# Designing a minibinder for a plasmid stabilization system protein

The target is a plasmid stabilization system protein from Cyanobacteriota.

Target sequence: MRVTFQKAALDDIRNQKGGVPQQFRQPLREFLRSLVFVGQGMHCTSEKYTDLYFIKFKHWYVMYRAVSDQHIDVVAVQYNYGQFP

Starting binder sequence: MLEELIKEALRLIFKAAKNGGSKKDLEKLENAISKVMKYVDKNIDKLSEEDKKLAKKLKKIFFKTLKGAPNSKSFQEMTLDLILIRYIIREAQ

All structures and binding effects described here are computed predictions, not measurements.

## Helices 1 and 4 along the target surface

What happens with I88M, where the binder's Ile88 on helix 4 rests against target Tyr49? Predicted affinity is about the same, so the starting design remains the incumbent, the best so far and the basis for the next step. Met88 meets the same ring, suggesting that either nonpolar side chain can cover it.

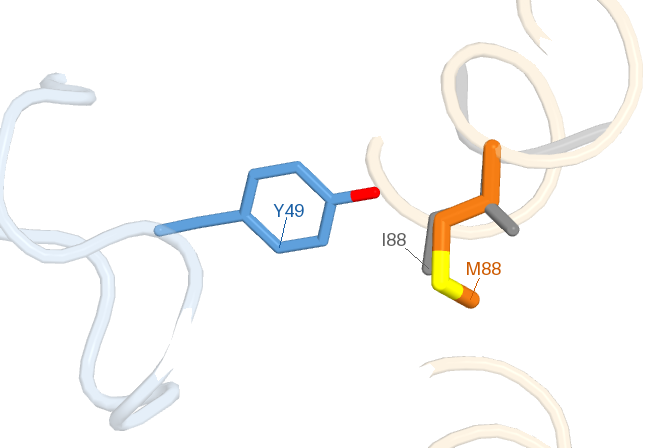
I88M beside target Tyr49, with the old side chain gray, the new one orange and target residues blue. The close-ups each come from a single predicted structure, whose polar contacts are dashed; the description keeps to bonds found in a majority of the models.

How does F14W fare on helix 1, where Phe14 lies against target Tyr81 and Gly82? The substitution is predicted to boost binding and is carried forward. Trp14 keeps steady contact only with Gly82 in this model. Its broader ring may cover the target loop better, though the contacts alone do not explain the gain.

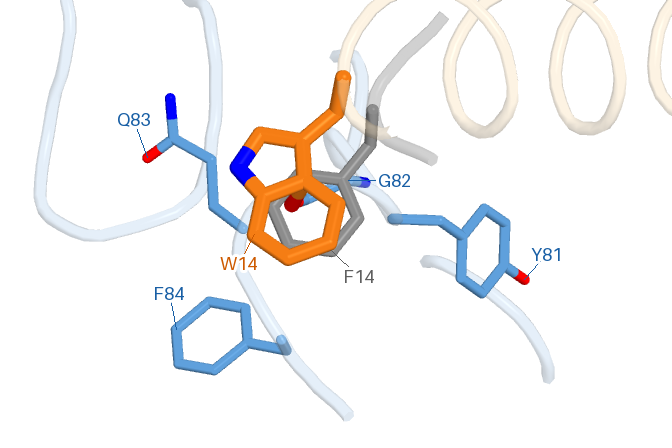
F14W with target Tyr81, Gly82, Gln83 and Phe84.

What does L10A do to helix 1, whose Leu10 presses on target Gln78? Predicted affinity is far lower, and leucine stays. Ala10 has no steady partner, and binder Gln76 also loses contact with target Met42. A methyl group is probably too small to fill the space beside the target strand.

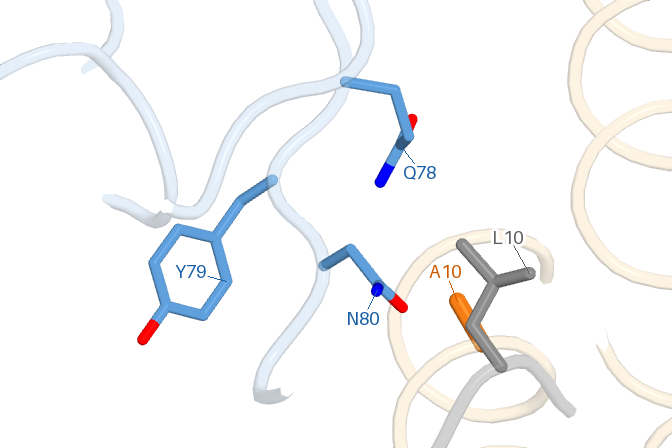
L10A with target Gln78, Tyr79 and Asn80.

## Helix 4 opposite target Asp12 and Tyr61

Binder Arg90 touches target Ala8, forms a salt bridge with Asp12 and hydrogen-bonds to the backbone of Val75. What follows from R90I? The variant scores far below the incumbent and is dropped. Ile90 makes no lasting target contact, presumably because it lacks arginine's reach, charge and hydrogen-bond donors.

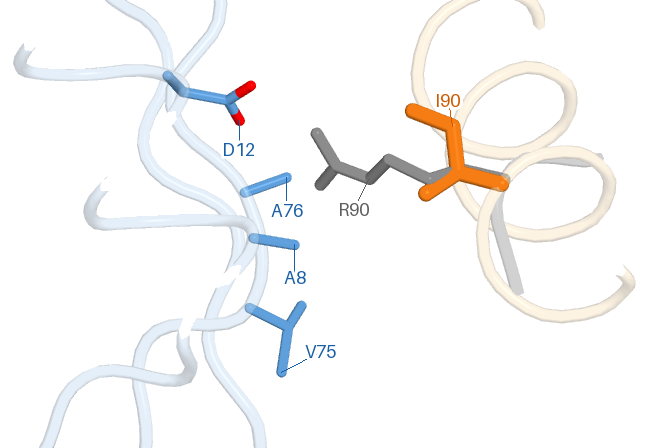
R90I with target Ala8, Asp12, Val75 and Ala76.

And R90E, which replaces the same partner of target Asp12 with an acid? It is predicted to destabilize the complex greatly, so Arg90 remains. Glu90 puts negative charge near Asp12, likely turning attraction into repulsion. A new hydrogen bond between binder Glu3 and target Asn15 evidently cannot compensate.

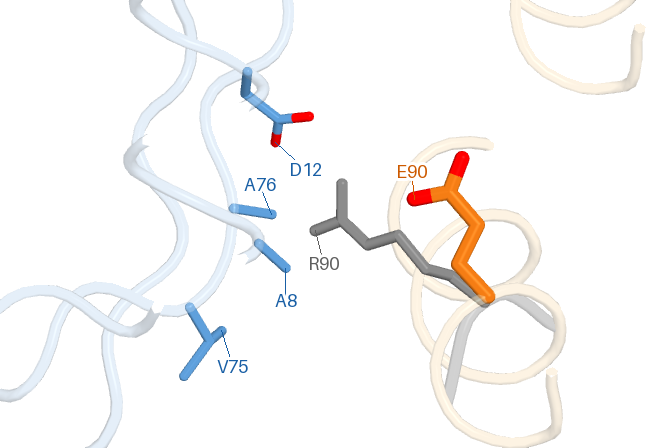
R90E with target Ala8, Asp12, Val75 and Ala76.

What about L80T+R90Y, changing both that arginine and binder Leu80, which nestles against target Met42, Phe54 and Tyr61? The pair is predicted to diminish binding sharply and is discarded. Thr80 keeps Met42 and Phe54 but loses Tyr61, and Tyr90 finds no steady partner, although binder Leu84 gains target Tyr49. Losing arginine could explain the result, so the effect of threonine remains unknown.

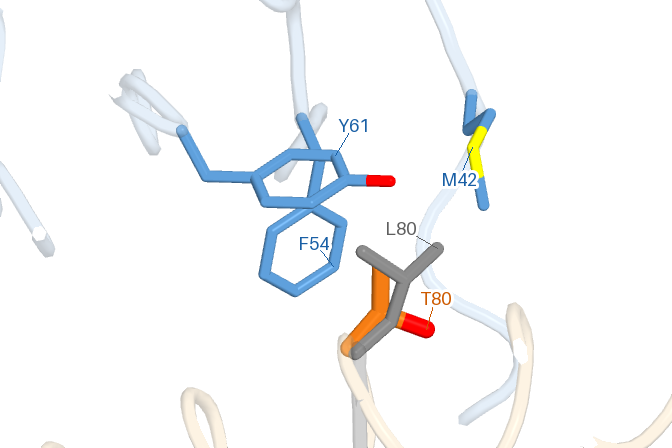
L80T with target Met42, Phe54 and Tyr61.

## The rim of the interface and beyond

Lys7 on helix 1 only grazes target Lys17, Gln78 and Tyr81. How does K7R compare? It scores above the incumbent and replaces it. Arg7 settles against Lys17, and closer packing may be the benefit. Both side chains are positive, however, so attraction between their charges cannot be the reason.

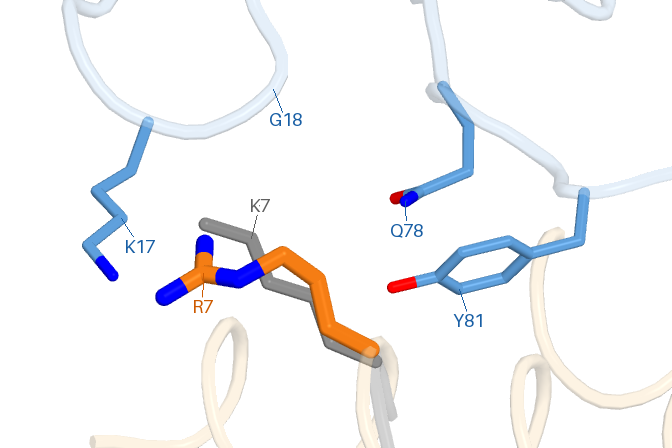
K7R with target Lys17, Gly18, Gln78 and Tyr81.

What comes of G21A+K28N, when neither Gly21 in a binder loop nor Lys28 on helix 2 steadily touches the target? Predicted affinity is essentially unchanged, and the incumbent stands. Ala21 and Asn28 also stay clear of the target, which probably explains why the pair is tolerated.

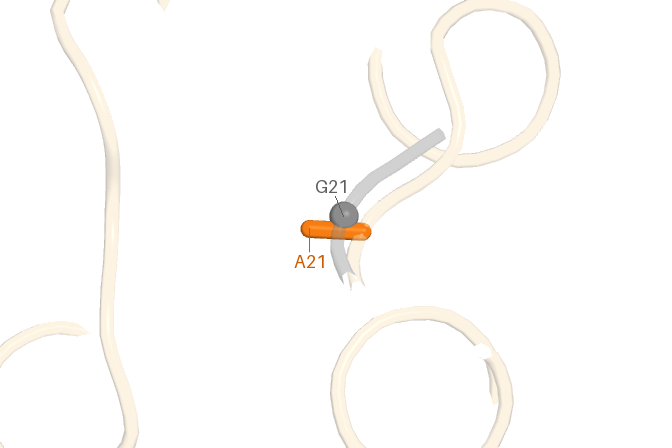
G21A, with no target residue close enough to draw.

Glu3 on helix 1 likewise has no regular target partner. What does E3V bring? Predicted affinity is lower, so glutamate is retained. Val3 has no steady contact either, leaving the drop unexplained by contacts. One possibility is that valine, branched close to the backbone, suits the start of a helix less well.

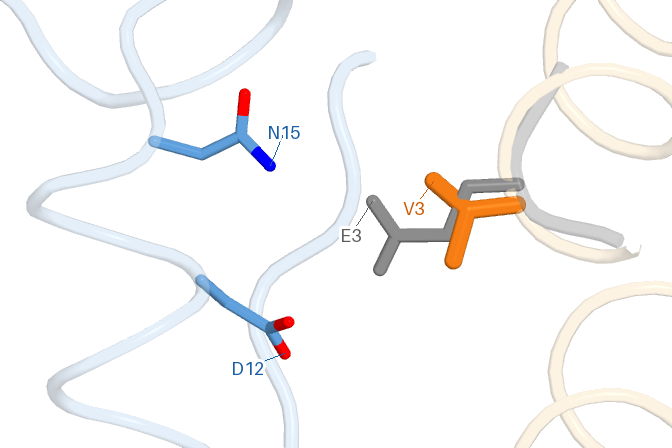
E3V with target Asp12 and Asn15.

On helix 4, Ser74 has no steady target contact, while Thr79 leans on target Tyr61. What is the effect of S74Q+T79V? This step is predicted to stabilize the complex, and both substitutions join the incumbent. Gln74 remains unengaged, Val79 keeps Tyr61, and binder Ala17 and Phe75 now meet target Pro85. Exchanging threonine's hydroxyl for a methyl may suit the aromatic ring, but neither substitution can be credited alone.

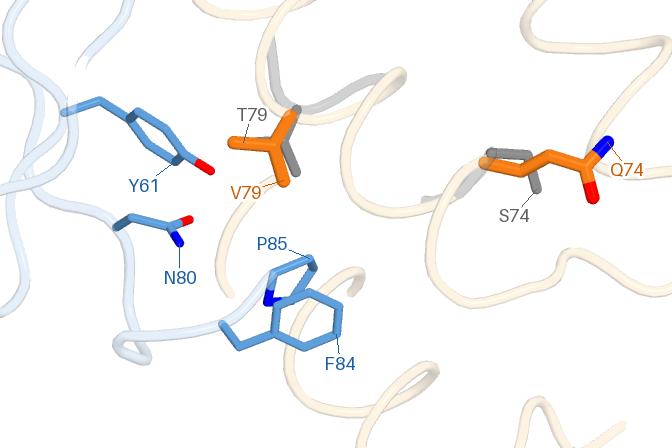
S74Q+T79V with target Tyr61, Asn80, Phe84 and Pro85.

How does helix 3 respond to E50T, given that Glu50 lies along target Lys48? The variant scores about level with the incumbent and is not adopted. Thr50 merely brushes the lysine. The salt bridge to Lys48 comes from binder Asp51, which may make the neighboring acid dispensable.

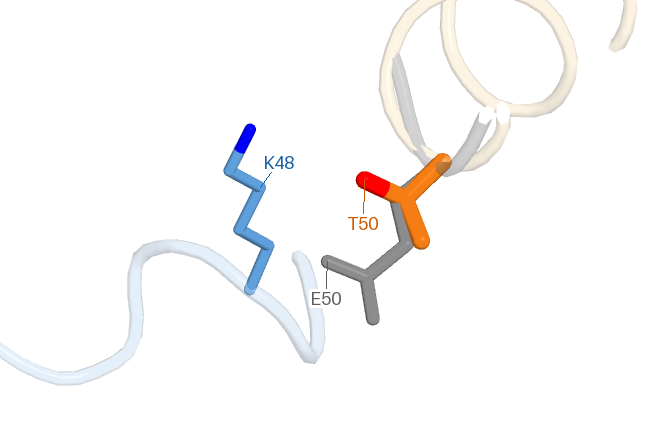
E50T beside target Lys48.

## The target's strands and terminal loop

What if L10E puts an acid where binder Leu10 meets target Gln78? Predicted affinity is much lower, and the substitution is rejected. Glu10 still touches Gln78 and even hydrogen-bonds to it, while binder Ala17 and Phe75 shift from target Pro85 to Phe84. Shielding a charge from water may cost more than that bond returns. Together with L10A, this suggests a need for both bulk and nonpolar character.

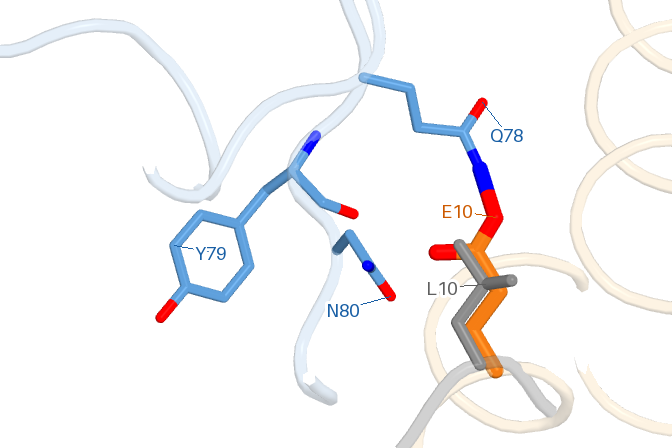
L10E with target Gln78, Tyr79 and Asn80.

On helix 4, Gln76 touches target Met42 and Pro85 and hydrogen-bonds to Tyr61, while Arg86 forms a salt bridge with target Asp12 and a hydrogen bond with Gln78. Where does Q76I+R86T land? It scores far below the incumbent, which stays. Ile76 rests on target Met42 and Phe84, and Thr86 has no steady partner. The lost polar bonds are a likely cause, though the cost cannot be divided between the positions.

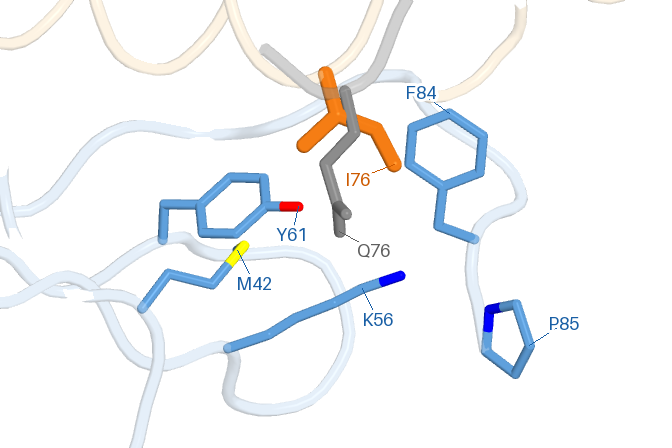
Q76I with target Met42, Lys56, Tyr61, Phe84 and Pro85.

What does I6E change on helix 1, where Ile6 just skims target Gln78? It is predicted to diminish binding severely and is set aside. Glu6 holds no target contact, binder Ala17 and Phe75 lose target Pro85, and binder Ile13 and Ala17 pick up target Phe84. Isoleucine may help seat the helix, since its faint direct contact hardly explains so large an effect.

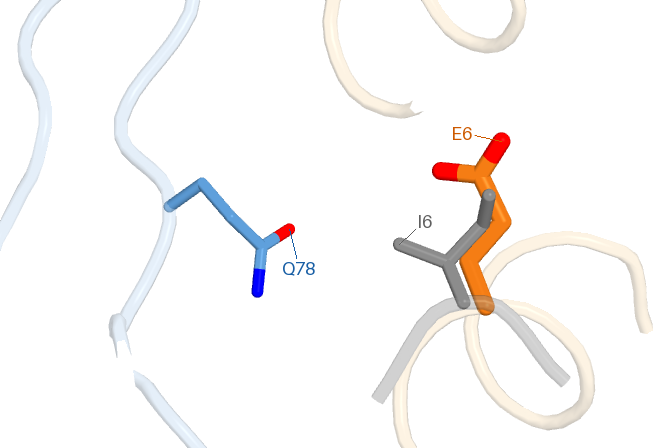
I6E near target Gln78.

How does L10A+Q76E turn out, altering Leu10 at target Gln78 and Gln76 at target Met42, Tyr61 and Pro85? The pair is predicted to destabilize the complex strongly, and neither substitution is kept. Ala10 now touches target Tyr81. Glu76 keeps the Tyr61 hydrogen bond and gains a salt bridge with target Lys56, but no longer meets Met42 or Pro85. L10A alone is costly in an earlier step, so it may be masking whatever Glu76 contributes.

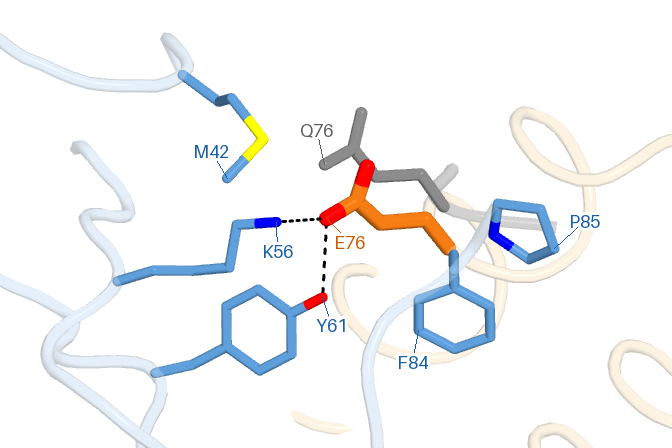
Q76E with target Met42, Lys56, Tyr61, Phe84 and Pro85.

Tyr87 on helix 4 sits among target Tyr49, Leu52, Met63 and Val75. What happens when Y87F removes its hydroxyl? Predicted affinity holds roughly steady, and the incumbent keeps tyrosine. Phe87 touches the same residues, suggesting that the ring does the work in this largely nonpolar patch.

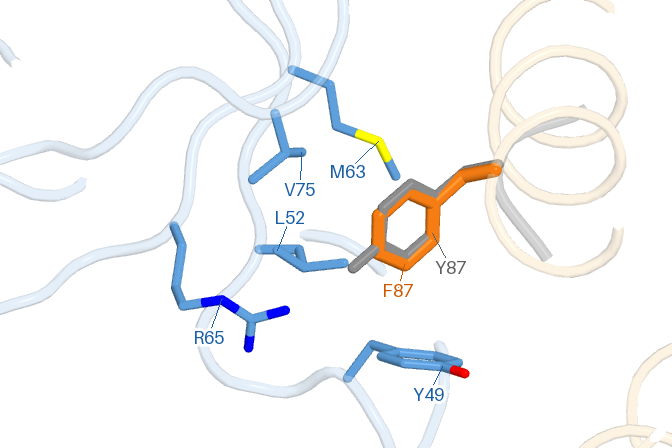
Y87F with target Tyr49, Leu52, Met63, Arg65 and Val75.

## The whole interface

The best design overall carries K7R+F14W+S74Q+T79V. Its predicted affinity is far higher than that of the starting binder, and its interface is modelled with confidence.

Final binder sequence: MLEELIREALRLIWKAAKNGGSKKDLEKLENAISKVMKYVDKNIDKLSEEDKKLAKKLKKIFFKTLKGAPNSKQFQEMVLDLILIRYIIREAQ

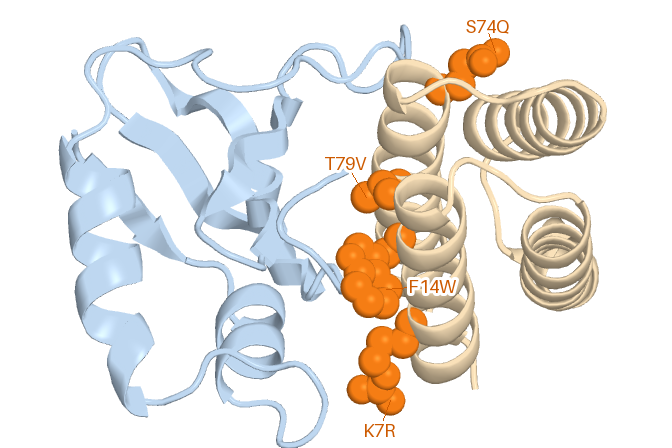
The final complex, with the target pale blue, the binder pale orange and side chains that differ from the start as orange spheres.

The predictions favor a binder whose helix 4 lays nonpolar side chains across the target's strands. Val79, Leu80 and Ile83 cover the patch around target Phe54 and Tyr61, and position 87 accepts tyrosine or phenylalanine. Long, positive side chains belong opposite target Asp12: the evidence is direct for Arg90, while Arg86 and the hydrogen-bonding Gln76 are changed only in paired substitutions. On helix 3, Asp51 bonds to target Lys48 and Tyr49, though its importance is untested.

On helix 1, the predictions favor nonpolar bulk at positions 6 and 10, arginine at 7 and tryptophan at 14. Binder positions 21, 28, 50 and 88 tolerate the substitutions tried. The changes to avoid are acids at 6, 10 or 90, alanine at 10, uncharged replacements for Arg90 and, less severely, valine at 3.